# Minibinder substitutions against an extradiol dioxygenase LigA domain protein

The target was a bacterial extradiol ring-cleavage dioxygenase LigAB LigA subunit domain-containing protein.

Target sequence: MSSYALEKAMWTVGTSPEEAQKFRQSPVTYAEQFNLDADEKVSLATLAVGDMARRGASTLLLLMGFMAVHGPGGMGEYLQRMNKK

Starting minibinder: SKKEELREVKEFAEEIRENKEDYLEAMKREYGEELPDEIFEVIRKGFEELDRRLQSEIRELEEALEEED

Predicted starting complex, target first:
Amino acid sequence: MSSYALEKAMWTVGTSPEEAQKFRQSPVTYAEQFNLDADEKVSLATLAVGDMARRGASTLLLLMGFMAVHGPGGMGEYLQRMNKK
Amino acid sequence: SKKEELREVKEFAEEIRENKEDYLEAMKREYGEELPDEIFEVIRKGFEELDRRLQSEIRELEEALEEED
Repeated sequence: MSSYALEKAMWTVGTSPEEAQKFRQSPVTYAEQFNLDADEKVSLATLAVGDMARRGASTLLLLMGFMAVHGPGGMGEYLQRMNKK
Repeated sequence: SKKEELREVKEFAEEIRENKEDYLEAMKREYGEELPDEIFEVIRKGFEELDRRLQSEIRELEEALEEED
């Protein structure tokens, strides 16, 4: 298990509109292509950015991926999830 | 394997280094009137922090492989 796998997923989603669309269509299926354990797949599929950050993922990459999926209006939700314990 | 993991982390770090300025420029083009200039510097610093961590992980993997040899 490595935090860079979560980061690679969020980087891919954040820099490719096509990948962001694939994520939106089926987040659980999309998570299967990355080298993630079961808890990491759930965290990615639910965009639990606070949990991913606690696992060591770069908050910059988490923001990039989150915004690509939710669009520019998603900042408030991102901050709420980042502040959850 | 550790050799495969090292290759993957190096490729990821290189991809980020090659694309970070283009990403920042695109963000400034799309959101420059909506966001303060300070936000783009925060993003740039975030890329620098990420790169430092990835380089540290690369060093750790290289050291681990040397000990196995």

All structures and binding effects were computed, not measured.

## Ile16Gly + Tyr31Trp + Phe47Ala

Predicted affinity fell sharply with Ile16Gly + Tyr31Trp + Phe47Ala, and the complex could not be modelled reliably. In the starting binder, Ile16 (helix 1) rested against target Trp11, Phe47 (helix 2) against Trp11, Leu60 and Met64, and Tyr31 only grazed Pro72. Removing two hydrophobic side chains probably hollowed out the interface, although the substitutions were not tested separately.

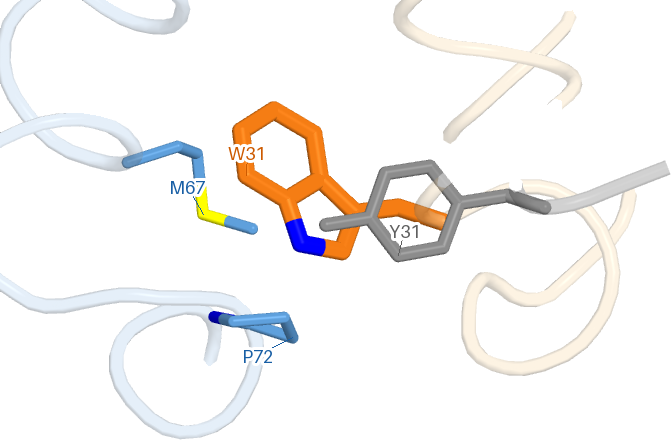
Tyr31Trp near target Met67 and Pro72, with the old side chain gray, the new one orange and target residues blue. Throughout, dashed lines are the polar contacts of just the one model drawn; the discussion ignores those that don't recur across predictions.

## Ile16Tyr

Ile16Tyr weakened the modelled interaction and left the binder's placement uncertain. Isoleucine had offered a compact, nonpolar surface to target Trp11. A longer aromatic side chain ending in a hydroxyl may not have fitted that space.

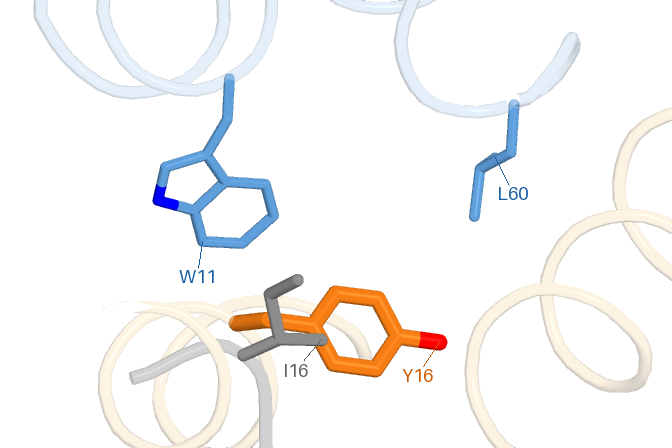
Ile16Tyr with target Trp11 and Leu60.

## Glu5Ala + Val9Gly + Glu57Arg

Glu5Ala + Val9Gly + Glu57Arg ranked worse, with no dependable model of the complex. Binder Glu5 and Val9 had both leaned on target Tyr4, which Glu57 brushed from helix 2. The smaller residues may have uncovered that ring, and glycine also tends to destabilize helices.

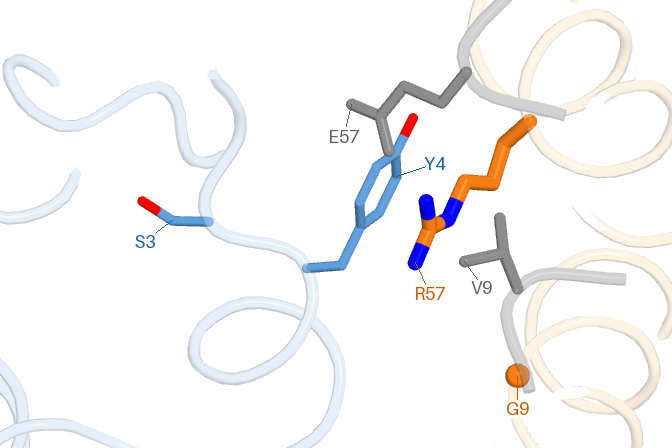
Glu57Arg and Val9Gly with target Ser3 and Tyr4.

## Val9Leu

Computed binding held level with Val9Leu. Leucine met target Tyr4 as valine had, suggesting that either aliphatic side chain could serve there. The starting design remained the incumbent, the best so far.

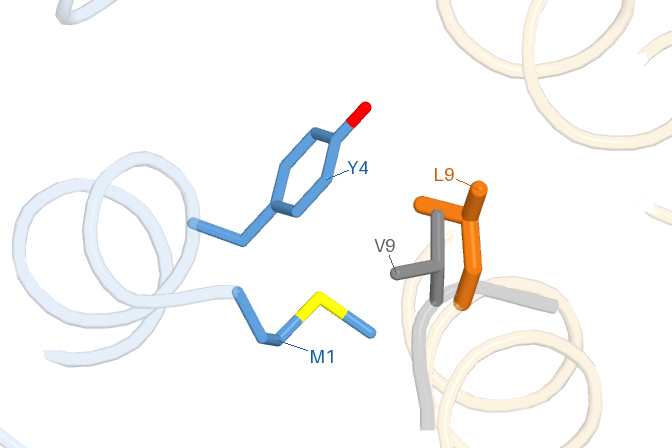
Val9Leu with target Met1 and Tyr4.

## Glu8Phe + Phe12Tyr + Phe47Met

Glu8Phe + Phe12Tyr + Phe47Met was less likely to bind, by the model, and had no trustworthy bound arrangement. Binder Phe12 had nestled among target Glu7, Lys8, Trp11 and Leu61, while Glu8 had only skimmed Tyr4. A hydroxyl in that crowded site, the loss of the rigid Phe47 ring beside Trp11, or the added bulk at position 8 could each have contributed.

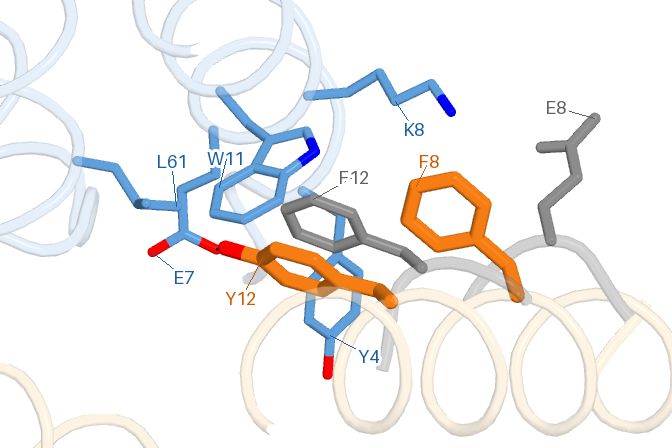
Phe12Tyr and Glu8Phe with target Tyr4, Glu7, Lys8, Trp11 and Leu61.

## Glu5Gln + Glu8Asp + Leu50Ile

With Glu5Gln + Glu8Asp + Leu50Ile, predicted affinity rose substantially, and this mutant became the incumbent. Binder Asp8 lay against target Tyr4 and formed a salt bridge with Lys8, which Glu8 had not done. Ile50 kept the contact with Leu61 and added Ser58, while Gln5 had only a light touch on Tyr4 and Asn35.

Elsewhere, binder Glu11 also paired with Lys8 and Tyr23 reached Thr15, although Phe12 lost Leu61 and Glu15 stopped packing against Trp11. Better charge pairing around Lys8 was a plausible cause of the gain, but no single substitution could be credited.

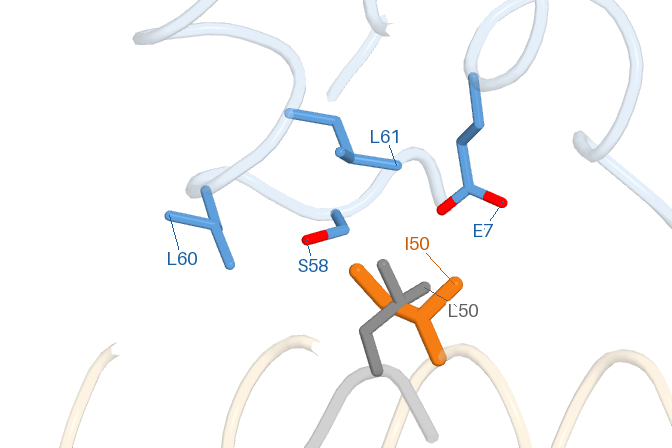
Leu50Ile with target Glu7, Ser58, Leu60 and Leu61.

## Phe12Val

Computed binding went down with Phe12Val. Phenylalanine had spanned target Glu7, Lys8 and Trp11, whereas valine reached only Lys8. New contacts elsewhere, including a hydrogen bond from binder Asp8 to target Asn35, apparently could not make up for the missing ring.

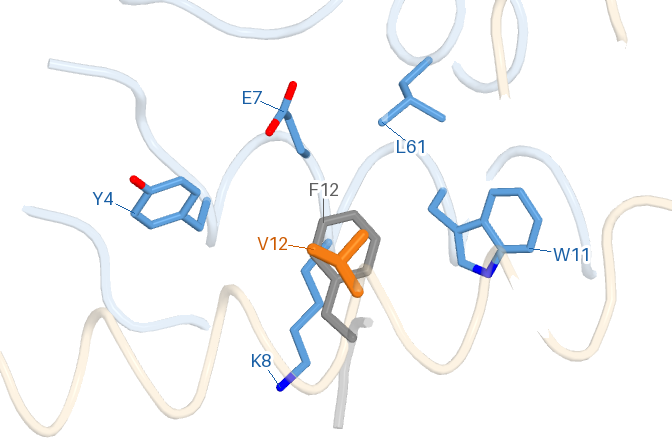
Phe12Val with target Tyr4, Glu7, Lys8, Trp11 and Leu61.

## Glu57Gln

Glu57Gln ranked about level with the incumbent. Binder Glu57 had hydrogen-bonded to target Ser2, while glutamine merely grazed Ser2 and Tyr4. That bond, near the target's N terminus, seemed to contribute little.

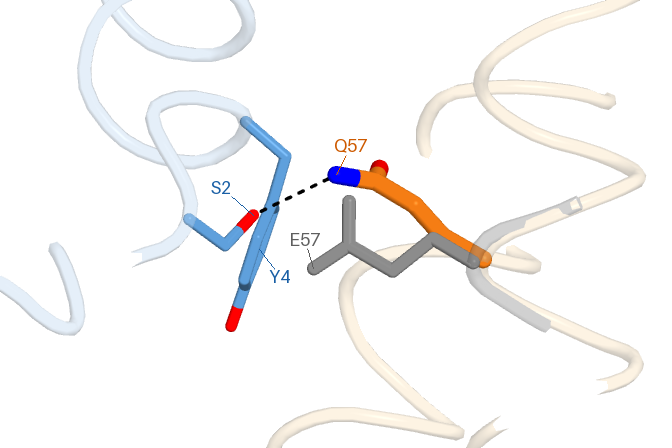
Glu57Gln with target Ser2 and Tyr4.

## Gln5Tyr + Asn19Leu + Glu57Thr

Gln5Tyr + Asn19Leu + Glu57Thr made the modelled interaction much weaker. Binder Tyr5 settled against target Tyr4, Leu19 added Thr15 to the Trp11 contact that asparagine had made, and Thr57 lost the bond to Ser2.

Other binder residues gained contacts with Tyr4 and Trp11, but the salt bridge from Glu11 to target Lys8 disappeared, Phe12 left Glu7, and Tyr23 left Thr15. The new hydrophobic side chains may have shifted helix 1 into a less favorable position.

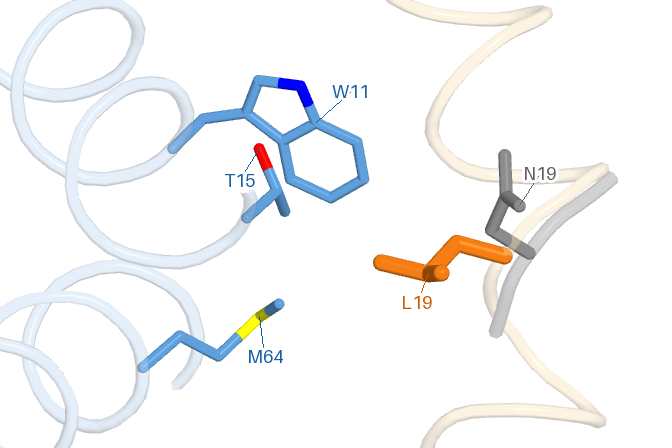
Asn19Leu with target Trp11, Thr15 and Met64, the old binder laid onto the new pose.

## Gly46Gln

Gly46Gln left predicted affinity essentially unchanged. Glutamine, on helix 2, lay against target Leu60, which glycine had scarcely reached. There was evidently room for a side chain, but the extra contact brought no clear benefit.

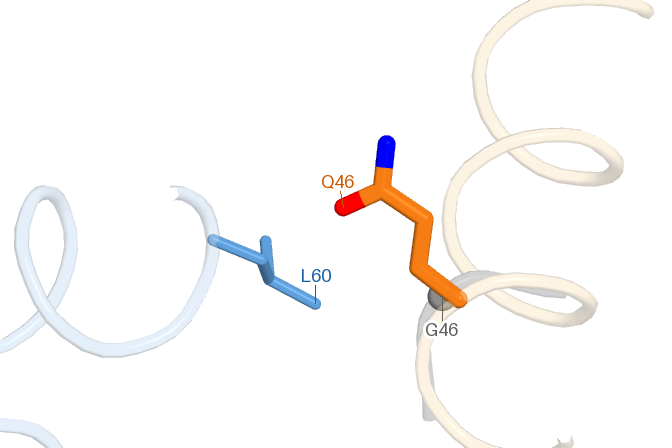
Gly46Gln with target Leu60.

## Gly46Phe + Arg53Asp + Glu57Phe

Gly46Phe + Arg53Asp + Glu57Phe ranked far worse, and the model could not place it with confidence. Binder Arg53 had formed a salt bridge with target Glu7, so aspartate probably replaced attraction with repulsion. The new rings at position 46, beside Leu60, and position 57, formerly bonded to Ser2, may also have interfered.

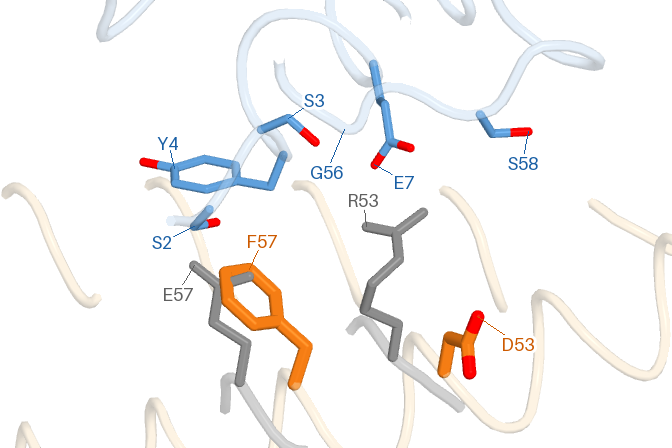
Glu57Phe and Arg53Asp near target Ser2, Tyr4, Glu7 and Ser58, the mutant laid onto the earlier design's pose.

## Ile16Leu + Met27Leu + Ile39Val

Ile16Leu + Met27Leu + Ile39Val made no appreciable difference to computed binding. Leu16 preserved the contact with target Trp11, consistent with a preference for a medium-sized aliphatic residue there. Binder positions 27 and 39 had no lasting contact with the target before or after.

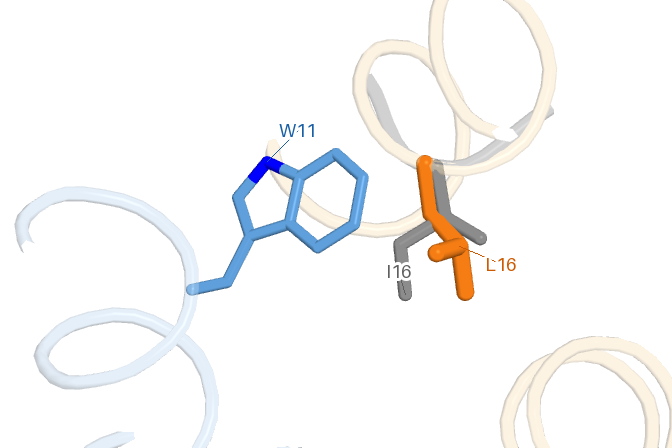
Ile16Leu with target Trp11.

## Glu57Thr

On its own, Glu57Thr was about as likely to bind as the incumbent, by the model. The hydrogen bond to target Ser2 vanished, and binder Gln5 settled against Tyr4. The large drop seen with Gln5Tyr + Asn19Leu + Glu57Thr therefore probably depended on one or both of the other substitutions.

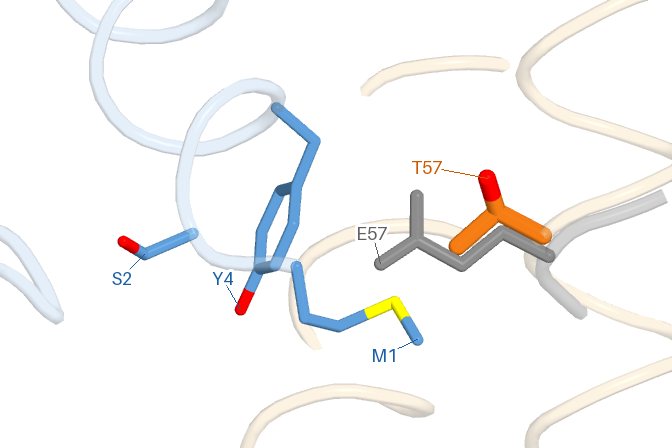
Glu57Thr with target Met1, Ser2 and Tyr4.

## Asp8Asn + Glu15Asp + Arg53Tyr

Computed binding dropped steeply with Asp8Asn + Glu15Asp + Arg53Tyr, and no reliable complex emerged. The mutant lacked the charges behind the salt bridges from binder Asp8 to target Lys8 and from binder Arg53 to target Glu7, a likely reason for the loss. It also shortened the side chain at position 15, which had hydrogen-bonded to Trp11.

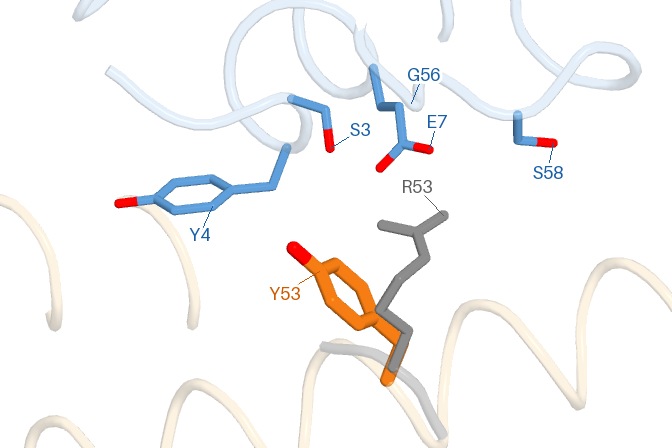
Arg53Tyr with target Ser3, Tyr4, Glu7, Gly56 and Ser58.

## Asp8Glu + Arg53Glu + Glu57Lys

Predicted affinity fell with Asp8Glu + Arg53Glu + Glu57Lys. Binder Glu8 stayed against target Tyr4 and hydrogen-bonded to it and to Asn35, but gave up the salt bridge with Lys8. Glu53 put a negative charge near target Glu7, and Lys57 lost the bond to Ser2. Since that bond had appeared dispensable, the disrupted charge pairs were the likelier cause.

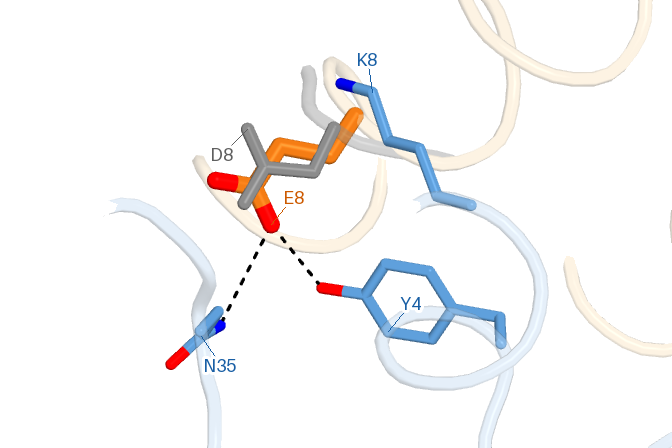
Asp8Glu with target Tyr4, Lys8 and Asn35.

## Glu15Asp

Glu15Asp alone strengthened the modelled interaction and was carried forward. Aspartate kept the hydrogen bond to target Trp11, while binder Asp8 gained one to Tyr4 and Tyr23 lost contact with Thr15. The shorter side chain may have seated helix 1 better, though the contacts did not fully explain the gain. The result also pointed to Asp8Asn, Arg53Tyr or both as the liability in the earlier mutant containing Glu15Asp.

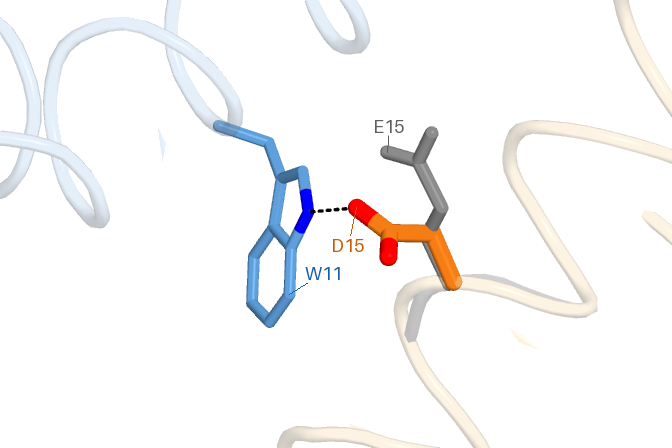
Glu15Asp with target Trp11.

## The resulting design and the target's preferences

The best design carried Glu5Gln + Glu8Asp + Glu15Asp + Leu50Ile. It ranked far better than the start and had a confidently predicted interface.

Final sequence: SKKEQLRDVKEFAEDIRENKEDYLEAMKREYGEELPDEIFEVIRKGFEEIDRRLQSEIRELEEALEEED

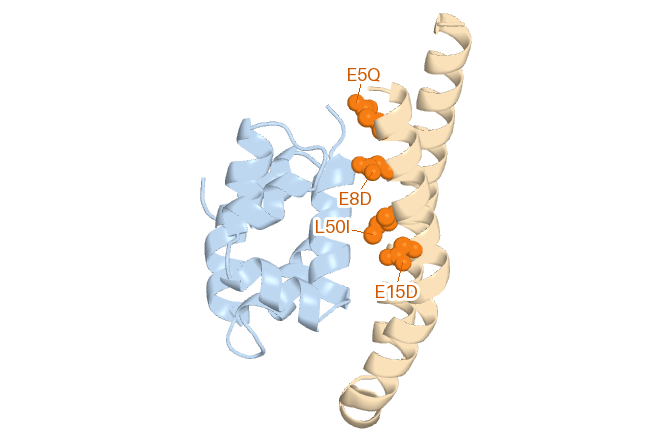
The whole final complex, with the target pale blue, the binder pale orange and side chains that differ from the start as orange spheres.

The predictions favored a hydrophobic center around target Trp11, Leu60, Leu61 and Met64. It drew on large rings at binder Phe12 and Phe47, isoleucine or leucine at position 16, and support from Asn19, Tyr23, Ile43 and Ile50. The importance of Phe47 was inferred from its contacts and from combined substitutions only. Valine or leucine at position 9 covered target Tyr4.

Around that center, the model preferred matched polar groups: binder Asp8 and Glu11 facing target Lys8, positively charged Arg53 facing Glu7, and a short acidic Asp15 hydrogen-bonded to Trp11. Position 46 tolerated glutamine, and position 57 glutamine or threonine, without benefit.

The predictions argued against shrinking Phe12, putting tyrosine at position 16, and combinations that stripped hydrophobic side chains or broke the salt bridges. Adding hydrophobic bulk at positions 5 and 19 together was also disfavored, despite the new contacts it made.